# An antibody Fv against a helical Bacillota protein

A tryptophan, the only one in the target sequence, sat on a helix in a site otherwise rich in methionines and acidic side chains. The target was a cytoplasmic protein from Bacillota, or possibly one domain of it, and the binder was an antibody Fv.

Target sequence: MLAKFKDLREQKKAYKECVKRSKALPNDYREVYNIASRYMLNFSTNDSSVINLFPEMLDMFEMGAAEGRDVLEIVGNDVMAFCDGLLEDVSAQTWTGKMRAKMNESIHKKLGR

Starting heavy and light chains: VH: QVQLQQSGAELVRPGASVTLSCKASGYAFSLMSIHWVKQTPVHGLEWIGTIYPRSGDAAYNQKFKGKAILTAGKSSSTAYMELRSLTSEDSAVYYCTGRLGPYFYWGQGTLVTVSA VL: DVVMTQTPLSLPVSLGDQASISCRSSQSLLLSNGKNSLHWYLQKPGQSPNLLIYKASNRISGVPDRFSGSGSGTDFTLKISRVEAEDLGVYFCSQSLQGPMTFGGGTKLEIK

Co-folded model of the target and the binder:
């Protein structure tokens, strides 16, 4: 298990900060962020791997907005495909890391090292 | 619109180390996964490993463990690959390739030549 | 490791011909969502590889519709309905389902 919420209070605080940041976005960016984040939360697991994408998405959106770029130029015309790709990458990273850690832990325990 | 700009060609001696860089344009870097690929005529394209700038975690092809070390600087939007203890077998073109959702971007490649 | 086998290794064609390139994986690339983690690239002379087809059948923006990908599981095909001079180069398939990511050996498309 990833450090489950690390601290539940920290997780809730980080999420609330993302909500605050999203409300400061220009309208088109905010609407896309709201739809994308709600969609991706449906695939959230017991860890925070999906939620940890949100600050990075906001970084990208805030910079694009500051440069006056259209939000669909940033994420592409198929917003759901953008989200699905992010979710796939997160899944691959999470499983690889957990598998490696579990294997190393098992080896060290078996060898007494 | 994302572009990956790789560092220039390297001519190095056996036993040395070299660090290659891969700079991503703009603010998409932290959402990307960055893969490194070796290309030689004999072995074709070989995946070396992946760096996830978001967390700093890296995954490696076992063949390249100990040879390659992958890192990322989020503030500079740059991924790095250090190649250690170089031999003539490390002479290749090395690509960085980035994934952002369903979008894939390739750097222009960096030629590394290892000669005595 | 998942072995990716491409055929043919060299494919000489005349302009306007149809070309067909096969890619076979040693393990199924089918994801739980029904898509296949198989991608097609073109490396033109002196250039880096560029993605043509994502997840077996989805053309990347800007890729002409004369390119089509098909197949599922372990057997995949890239077709070019009317070969043009700009299609010259080496075609690679790749899988990203299981680490390490692996590539086919390449198919060189040559204009006679």
């Amino acid at each position: 298990m990833l450090a489950k919420f690390k601290d539940l209070r920290e997780q809730k605080k980080a999420y609330k900060e993302c909500v605050k940041r999203s409300k400061a976005l220009p309208n088109d960016y905010r609407e896309v962020y709201n739809i994308a984040s709600r969609y991706m939360l449906n695939f959230s697991t017991n860890d925070s791997s999906v939620i940890n994408l949100f600050p990075e998405m906001l970084d990208m959106f805030e910079m694009g907005a500051a440069e006056g770029r259209d939000v669909l130029e940033i994420v592409g015309n198929d917003v759901m495909a953008f989200c699905d790709g992010l979710l796939e990458d997160v899944s691959a990273q999470t499983w690889t890391g957990k598998m490696r850690a579990k294997m190393n832990e098992s080896i060290h325990k078996k060898l007494g090292r | 619109q994302v572009q990956l700009q790789q560092s220039g060609a390297e001519l190095v001696r056996p036993g040395a180390s070299v660090t290659l860089s891969c700079k991503a344009s703009g603010y998409a870097f932290s959402l990307m996964s960055i893969h490194w690929v070796k290309q030689t005529p004999v072995h074709g394209l070989e995946w070396i490993g992946t760096i996830y700038p978001r967390s700093g975690d890296a995954a490696y092809n076992q063949k390249f463990k100990g040879k390659a070390i992958l890192t990322a600087g989020k503030s500079s939007s740059t991924a790095y690959m250090e190649l250690r203890s170089l031999t003539s077998e490390d002479s290749a073109v090395y690509y960085c390739t980035g994934r952002l959702g369903p979008y894939f971007y390739w750097g222009q490649g960096t030629l590394v030549t290892v000669s005595a | 490791d998942v072995v990716m086998t491409q055929t043919p290794l060299s494919l000489p064609v005349s302009l306007g011909d149809q070309a067909s390139i096969s890619c076979r994986s040693s393990q199924s690339l089918l994801l739980s969502n029904g898509k296949n983690s198989l991608h097609w690239y073109l490396q033109k002379p002196g250039q880096s590889p560029n993605l043509l087809i994502y997840k077996a059948s989805n053309r990347i923006s800007g890729v002409p519709d004369r390119f089509s990908g098909s197949g599922s599981g372990t057997d995949f095909t890239l077709k070019i309905s009317r070969v043009e001079a700009e299609d010259l180069g080496v075609y690679f398939c790749s899988q990203s389902l299981q680490g390490p990511m692996t590539f086919g050996g390449g198919t060189k498309l040559e204009i006679k």

Every structure and binding effect described here was computed, and however believable, none was measured. Numbering runs sequentially along each chain, not by an antibody convention. Each variant was built on the running best and compared with it. The starting design could not be placed reliably on the target, so its contacts were unknown.

## The heavy loops and the light framework

The first variant swapped Y to R at heavy position 27, in CDR-H1, and Y to K at heavy position 52, in CDR-H2. Predicted binding was reduced, and the placement stayed uncertain. Both swaps traded an aromatic ring for a flexible, positively charged side chain, but neither could be blamed individually.

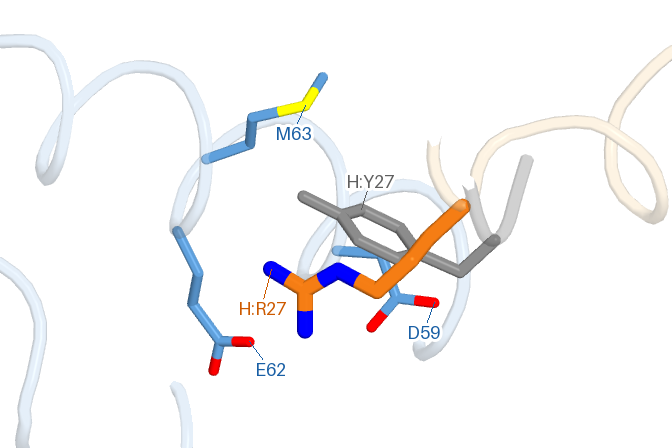
Y to R at heavy position 27 near target D59, E62 and M63, with the old binder laid onto the new pose, the old side chain gray, the new one orange and target residues blue. Here and below, any dashes link polar atoms that lie close in one sampled model; the discussion ignores those that don't recur across predictions.

Next came L to F at heavy position 31, in CDR-H1, where the leucine had no known partners. The swap was expected to hurt. It kept the position hydrophobic while adding bulk and rigidity, though no dependable model showed whether the ring was crowded.

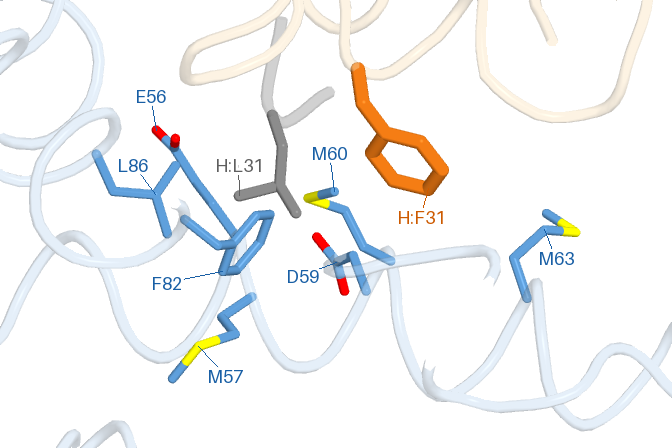
L to F at heavy position 31, with target E56, M57, M60, F82 and L86.

Another variant swapped L to T at heavy position 31. Predicted binding fell here too, again without a settled pose. Since a larger ring and a smaller polar residue both fared worse, the position may have suited a medium-sized aliphatic side chain.

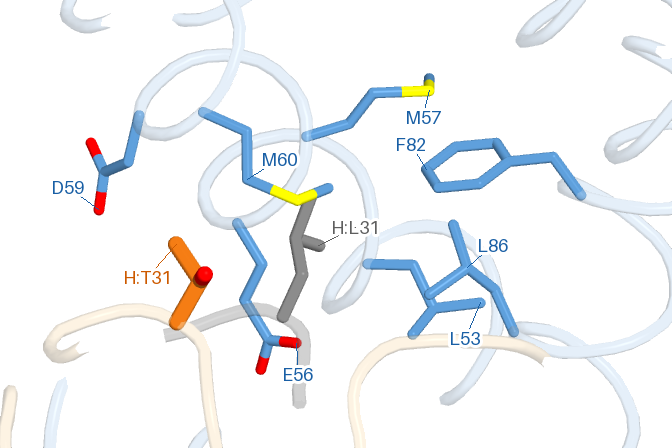
L to T at heavy position 31, with target L53, E56, M57, M60 and L86.

A to F at heavy position 28, in CDR-H1, was paired with L to F at heavy position 100, in CDR-H3. Together they were expected to hurt. The added aromatic surface produced no trustworthy pose, and the effects of the two rings could not be separated.

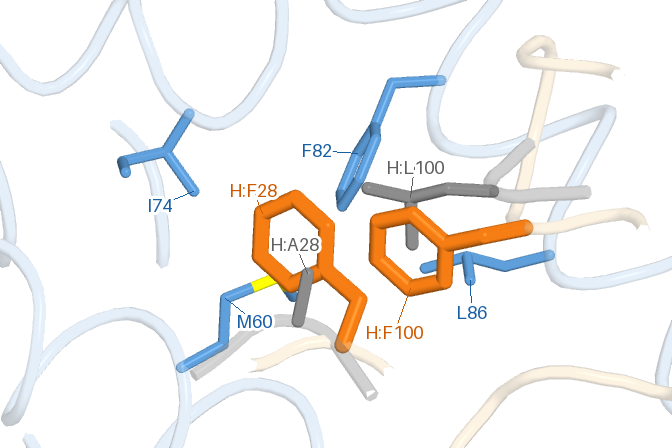
L to F at heavy position 100 and A to F at heavy position 28, with target M60, I74, F82 and L86.

In the light framework, Y to W at position 54 replaced a tyrosine whose contacts were likewise unknown. The result was reduced predicted binding and another uncertain placement. Losing the hydroxyl or enlarging the ring could have been responsible.

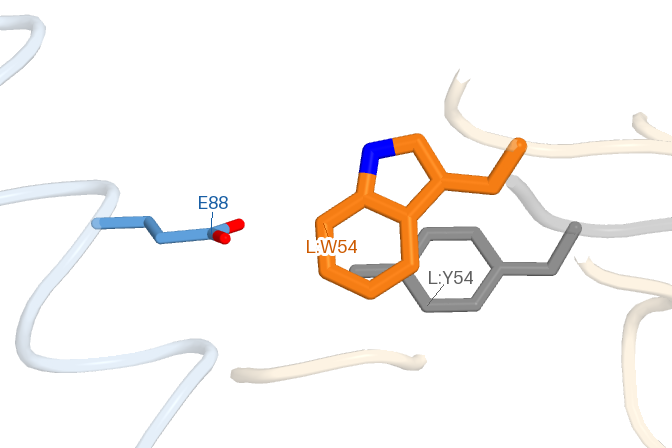
Y to W at light position 54, with target E88.

## CDR-H1 and CDR-H2

Still on the starting design, a variant combined Y to W at heavy position 27 with A to T at heavy position 58, in CDR-H2. Predicted binding was essentially unchanged, so neither swap was kept. This model did have a defined pose. Heavy W27 lay against target M60, M63, R69 and I74, while heavy T58 made no consistent contact. The largely hydrophobic patch seemed able to accommodate a broad ring, although the pair brought no net gain.

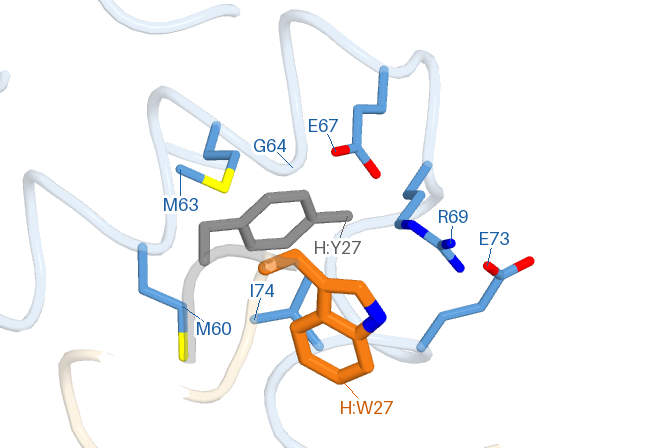
Y to W at heavy position 27, with target M60, M63, E67, R69 and I74.

S to A at heavy position 33, in CDR-H1, removed a hydroxyl with no established partner. This was expected to hurt, and the pose remained unresolved. So small a change suggested a role for the hydroxyl, perhaps as a hydrogen-bond donor.

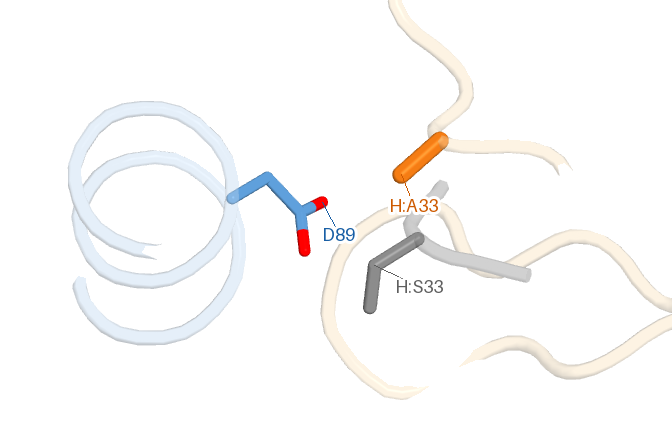
S to A at heavy position 33, with target D89.

Y to F at heavy position 52 also removed a hydroxyl whose surroundings were unknown. Predicted binding improved, and the variant became the running best. The Fv now had a well-defined pose, with heavy F52 resting against target D89 and Q93. A plain ring could probably cover this stretch of helix without the cost of burying a polar group. The earlier lysine, which came with a second swap, had offered no such flat surface.

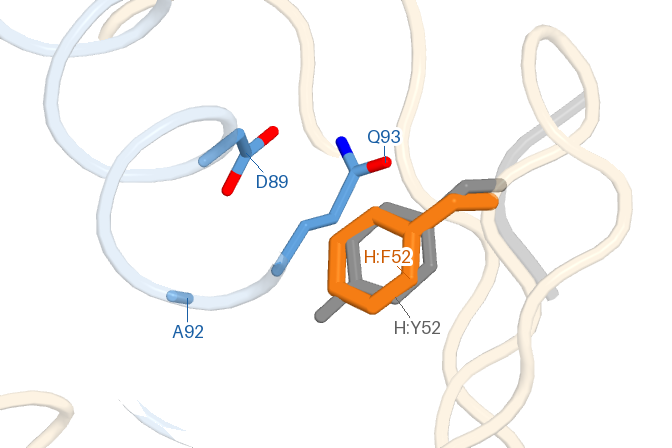
Y to F at heavy position 52, with target D89, A92 and Q93.

With heavy F52 in place, S to T at heavy position 30 altered a CDR-H1 residue that leaned on target E56. Predicted binding was reduced. The threonine still touched E56 and also hydrogen-bonded to it, so the contacts did not explain the loss.

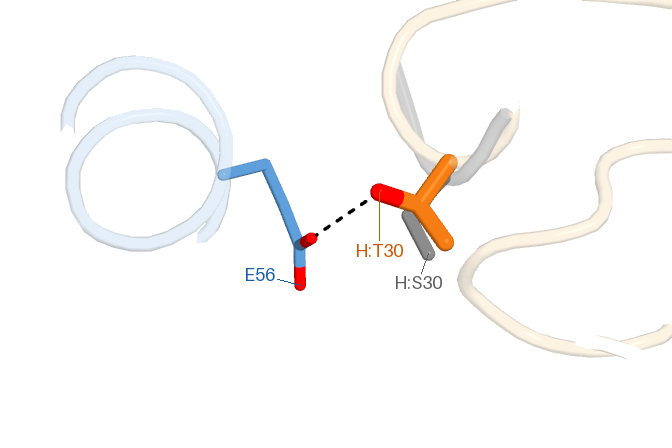
S to T at heavy position 30, with target E56.

S to R at heavy position 55, in CDR-H2, replaced a serine that hydrogen-bonded to target Q93. The swap was expected to hurt, and the Fv could no longer be placed with confidence. A long, charged side chain was probably a poor substitute where a short hydroxyl had already reached its partner.

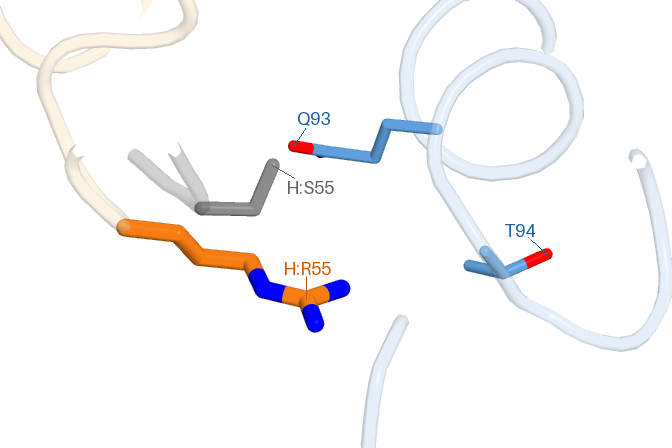
S to R at heavy position 55, with target Q93 and T94.

## CDR-L3 and heavy position 28

Q to N at light position 98 shortened a CDR-L3 residue that had no stable contact with the target. Predicted binding was improved, and this became the running best. Light N98 only grazed target A92. Elsewhere, heavy F52 gained packing on A92, while light K35 lost its salt bridge to target D78. The benefit may have come from a small resettling of the Fv, since the asparagine itself touched so little.

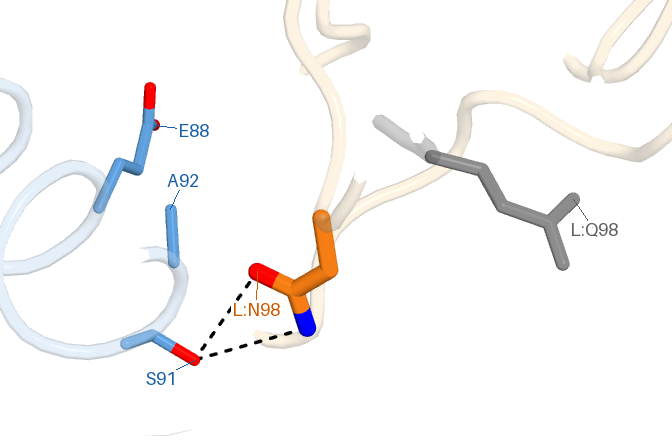
Q to N at light position 98, with the old binder laid onto the new pose, near target E88, S91 and A92.

The following variant joined A to F at heavy position 28 with P to R at light position 100, in CDR-L3. The alanine had just brushed target M60, and the proline had no lasting contact. Predicted binding was greatly improved, and both swaps entered the running best.

Heavy F28 packed against target M60 and I74, and neighbouring heavy Y27 also reached I74. Light R100 lay against target W95. The phenylalanine plausibly filled out the hydrophobic patch, while arginine's long chain and flat, charged tip suit a tryptophan ring. Neither swap was tested alone, so the credit belonged to the pair. Heavy F28 had also appeared in an earlier variant with reduced predicted binding, but with a different partner swap and on the starting design.

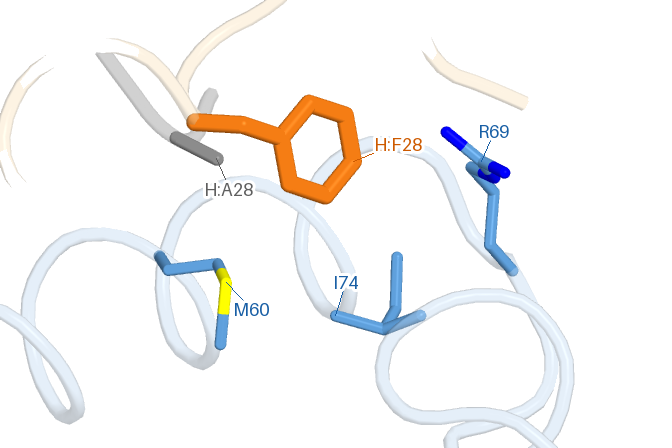
A to F at heavy position 28, with target M60, R69 and I74.

N to D at light position 98 changed a residue that by then packed on target W95. Predicted binding stayed about the same, and the asparagine was retained. Light D98 formed a salt bridge with target R100, but its packing on W95 was gone, as was that of heavy F52 on target A92. The new charge pair may simply have offset those losses.

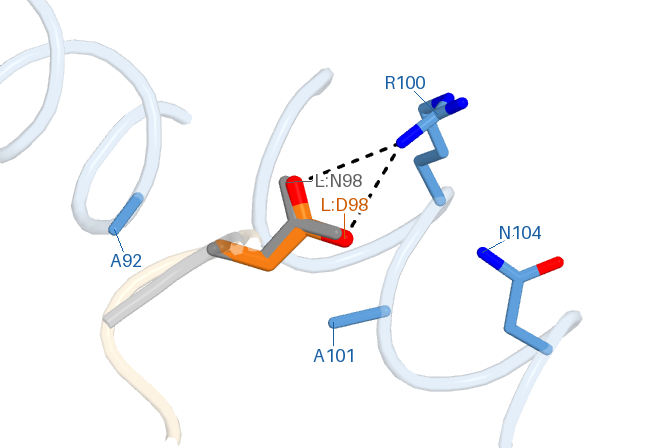
N to D at light position 98, with the old binder laid onto the new pose, near target A92, R100, A101 and N104.

## The heavy chain at the target's acidic residues

S to L at heavy position 30 replaced a serine that now hydrogen-bonded to target E56. The swap was expected neither to help nor to hurt, and was not kept. Leucine packed on E56, while heavy K74 lost its salt bridge to that glutamate and heavy F28 lost contact with target I74. Taken with the threonine variant, this suggested that a hydrogen bond from position 30 was not decisive.

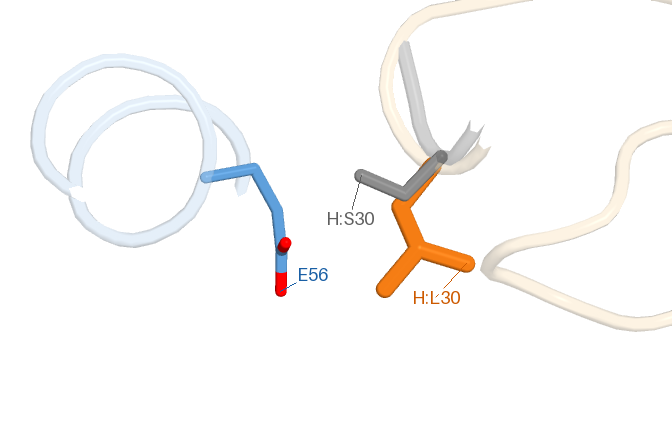
S to L at heavy position 30, with target E56.

R to H at heavy position 99, in CDR-H3, removed an arginine that packed on target E88 and formed salt bridges with E88 and D89. Predicted binding was about unchanged, so the arginine stayed. The histidine packed on target G85 and D89 and hydrogen-bonded to D89, and heavy D57 gained a hydrogen bond to target Q93. These contacts apparently made up for the lost salt bridges.

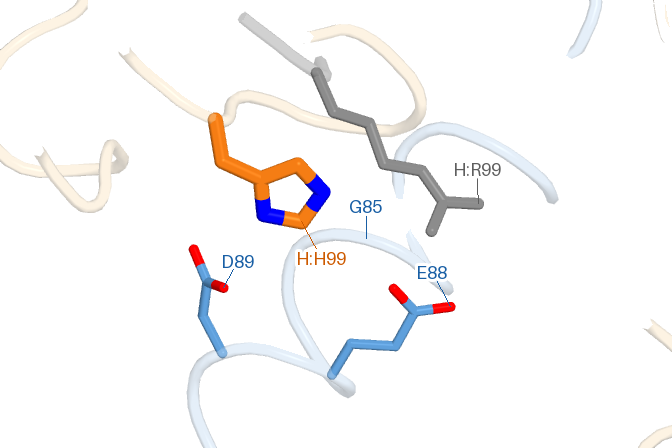
R to H at heavy position 99, with target G85, E88 and D89.

## The assembled interface

The best design overall carried A to F at heavy position 28, Y to F at heavy position 52, Q to N at light position 98 and P to R at light position 100. Its predicted binding was far better than that of the start, and its interface was modelled with confidence.

Final heavy and light chains: VH: QVQLQQSGAELVRPGASVTLSCKASGYFFSLMSIHWVKQTPVHGLEWIGTIFPRSGDAAYNQKFKGKAILTAGKSSSTAYMELRSLTSEDSAVYYCTGRLGPYFYWGQGTLVTVSA VL: DVVMTQTPLSLPVSLGDQASISCRSSQSLLLSNGKNSLHWYLQKPGQSPNLLIYKASNRISGVPDRFSGSGSGTDFTLKISRVEAEDLGVYFCSQSLNGRMTFGGGTKLEIK

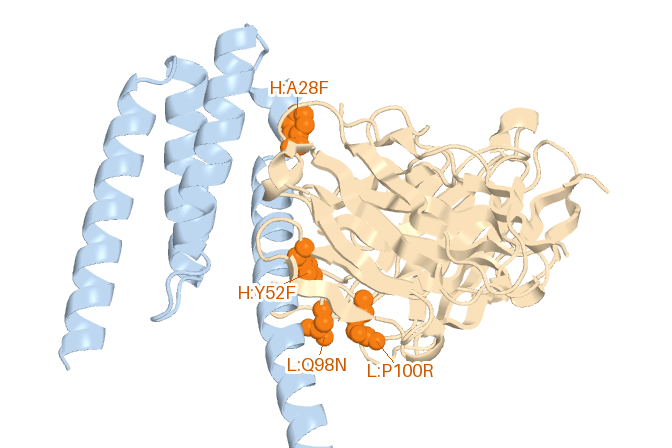
The whole final complex, with the target pale blue, the binder pale orange and the side chains that differ from the start as orange spheres.

## What the target wanted

The predictions favored hydrophobic cover for the patch around target M60 and I74. Aromatic rings at heavy positions 27 and 28 supplied it, with heavy Y27 also hydrogen-bonding to target E67 and R69. Heavy L31 fitted against target E56, M57, M60 and L86, and heavy L100 and P102 covered target F82.

Along the helix from target E88 to W95, the models favored phenylalanine at heavy position 52, with short hydroxyls at heavy positions 33 and 55 to bond with target D89 and Q93. Heavy position 99 accepted arginine or histidine against target D89. Beside target W95, the preferred design had asparagine or aspartate at light position 98 and arginine at light position 100, though that arginine was only tested together with heavy F28. At the edges, light Y54 hydrogen-bonded to target D78, and the untested heavy K74 and light K55 paired with target E56 and E88.

The predictions argued against phenylalanine or threonine at heavy position 31, threonine at heavy 30, alanine at heavy 33 and tryptophan at light 54, although most of these were judged without a reliable pose. They also discouraged adding positive charge merely because the site was acidic: arginine at heavy 55 was expected to hurt, as was arginine at heavy 27 combined with lysine at heavy 52.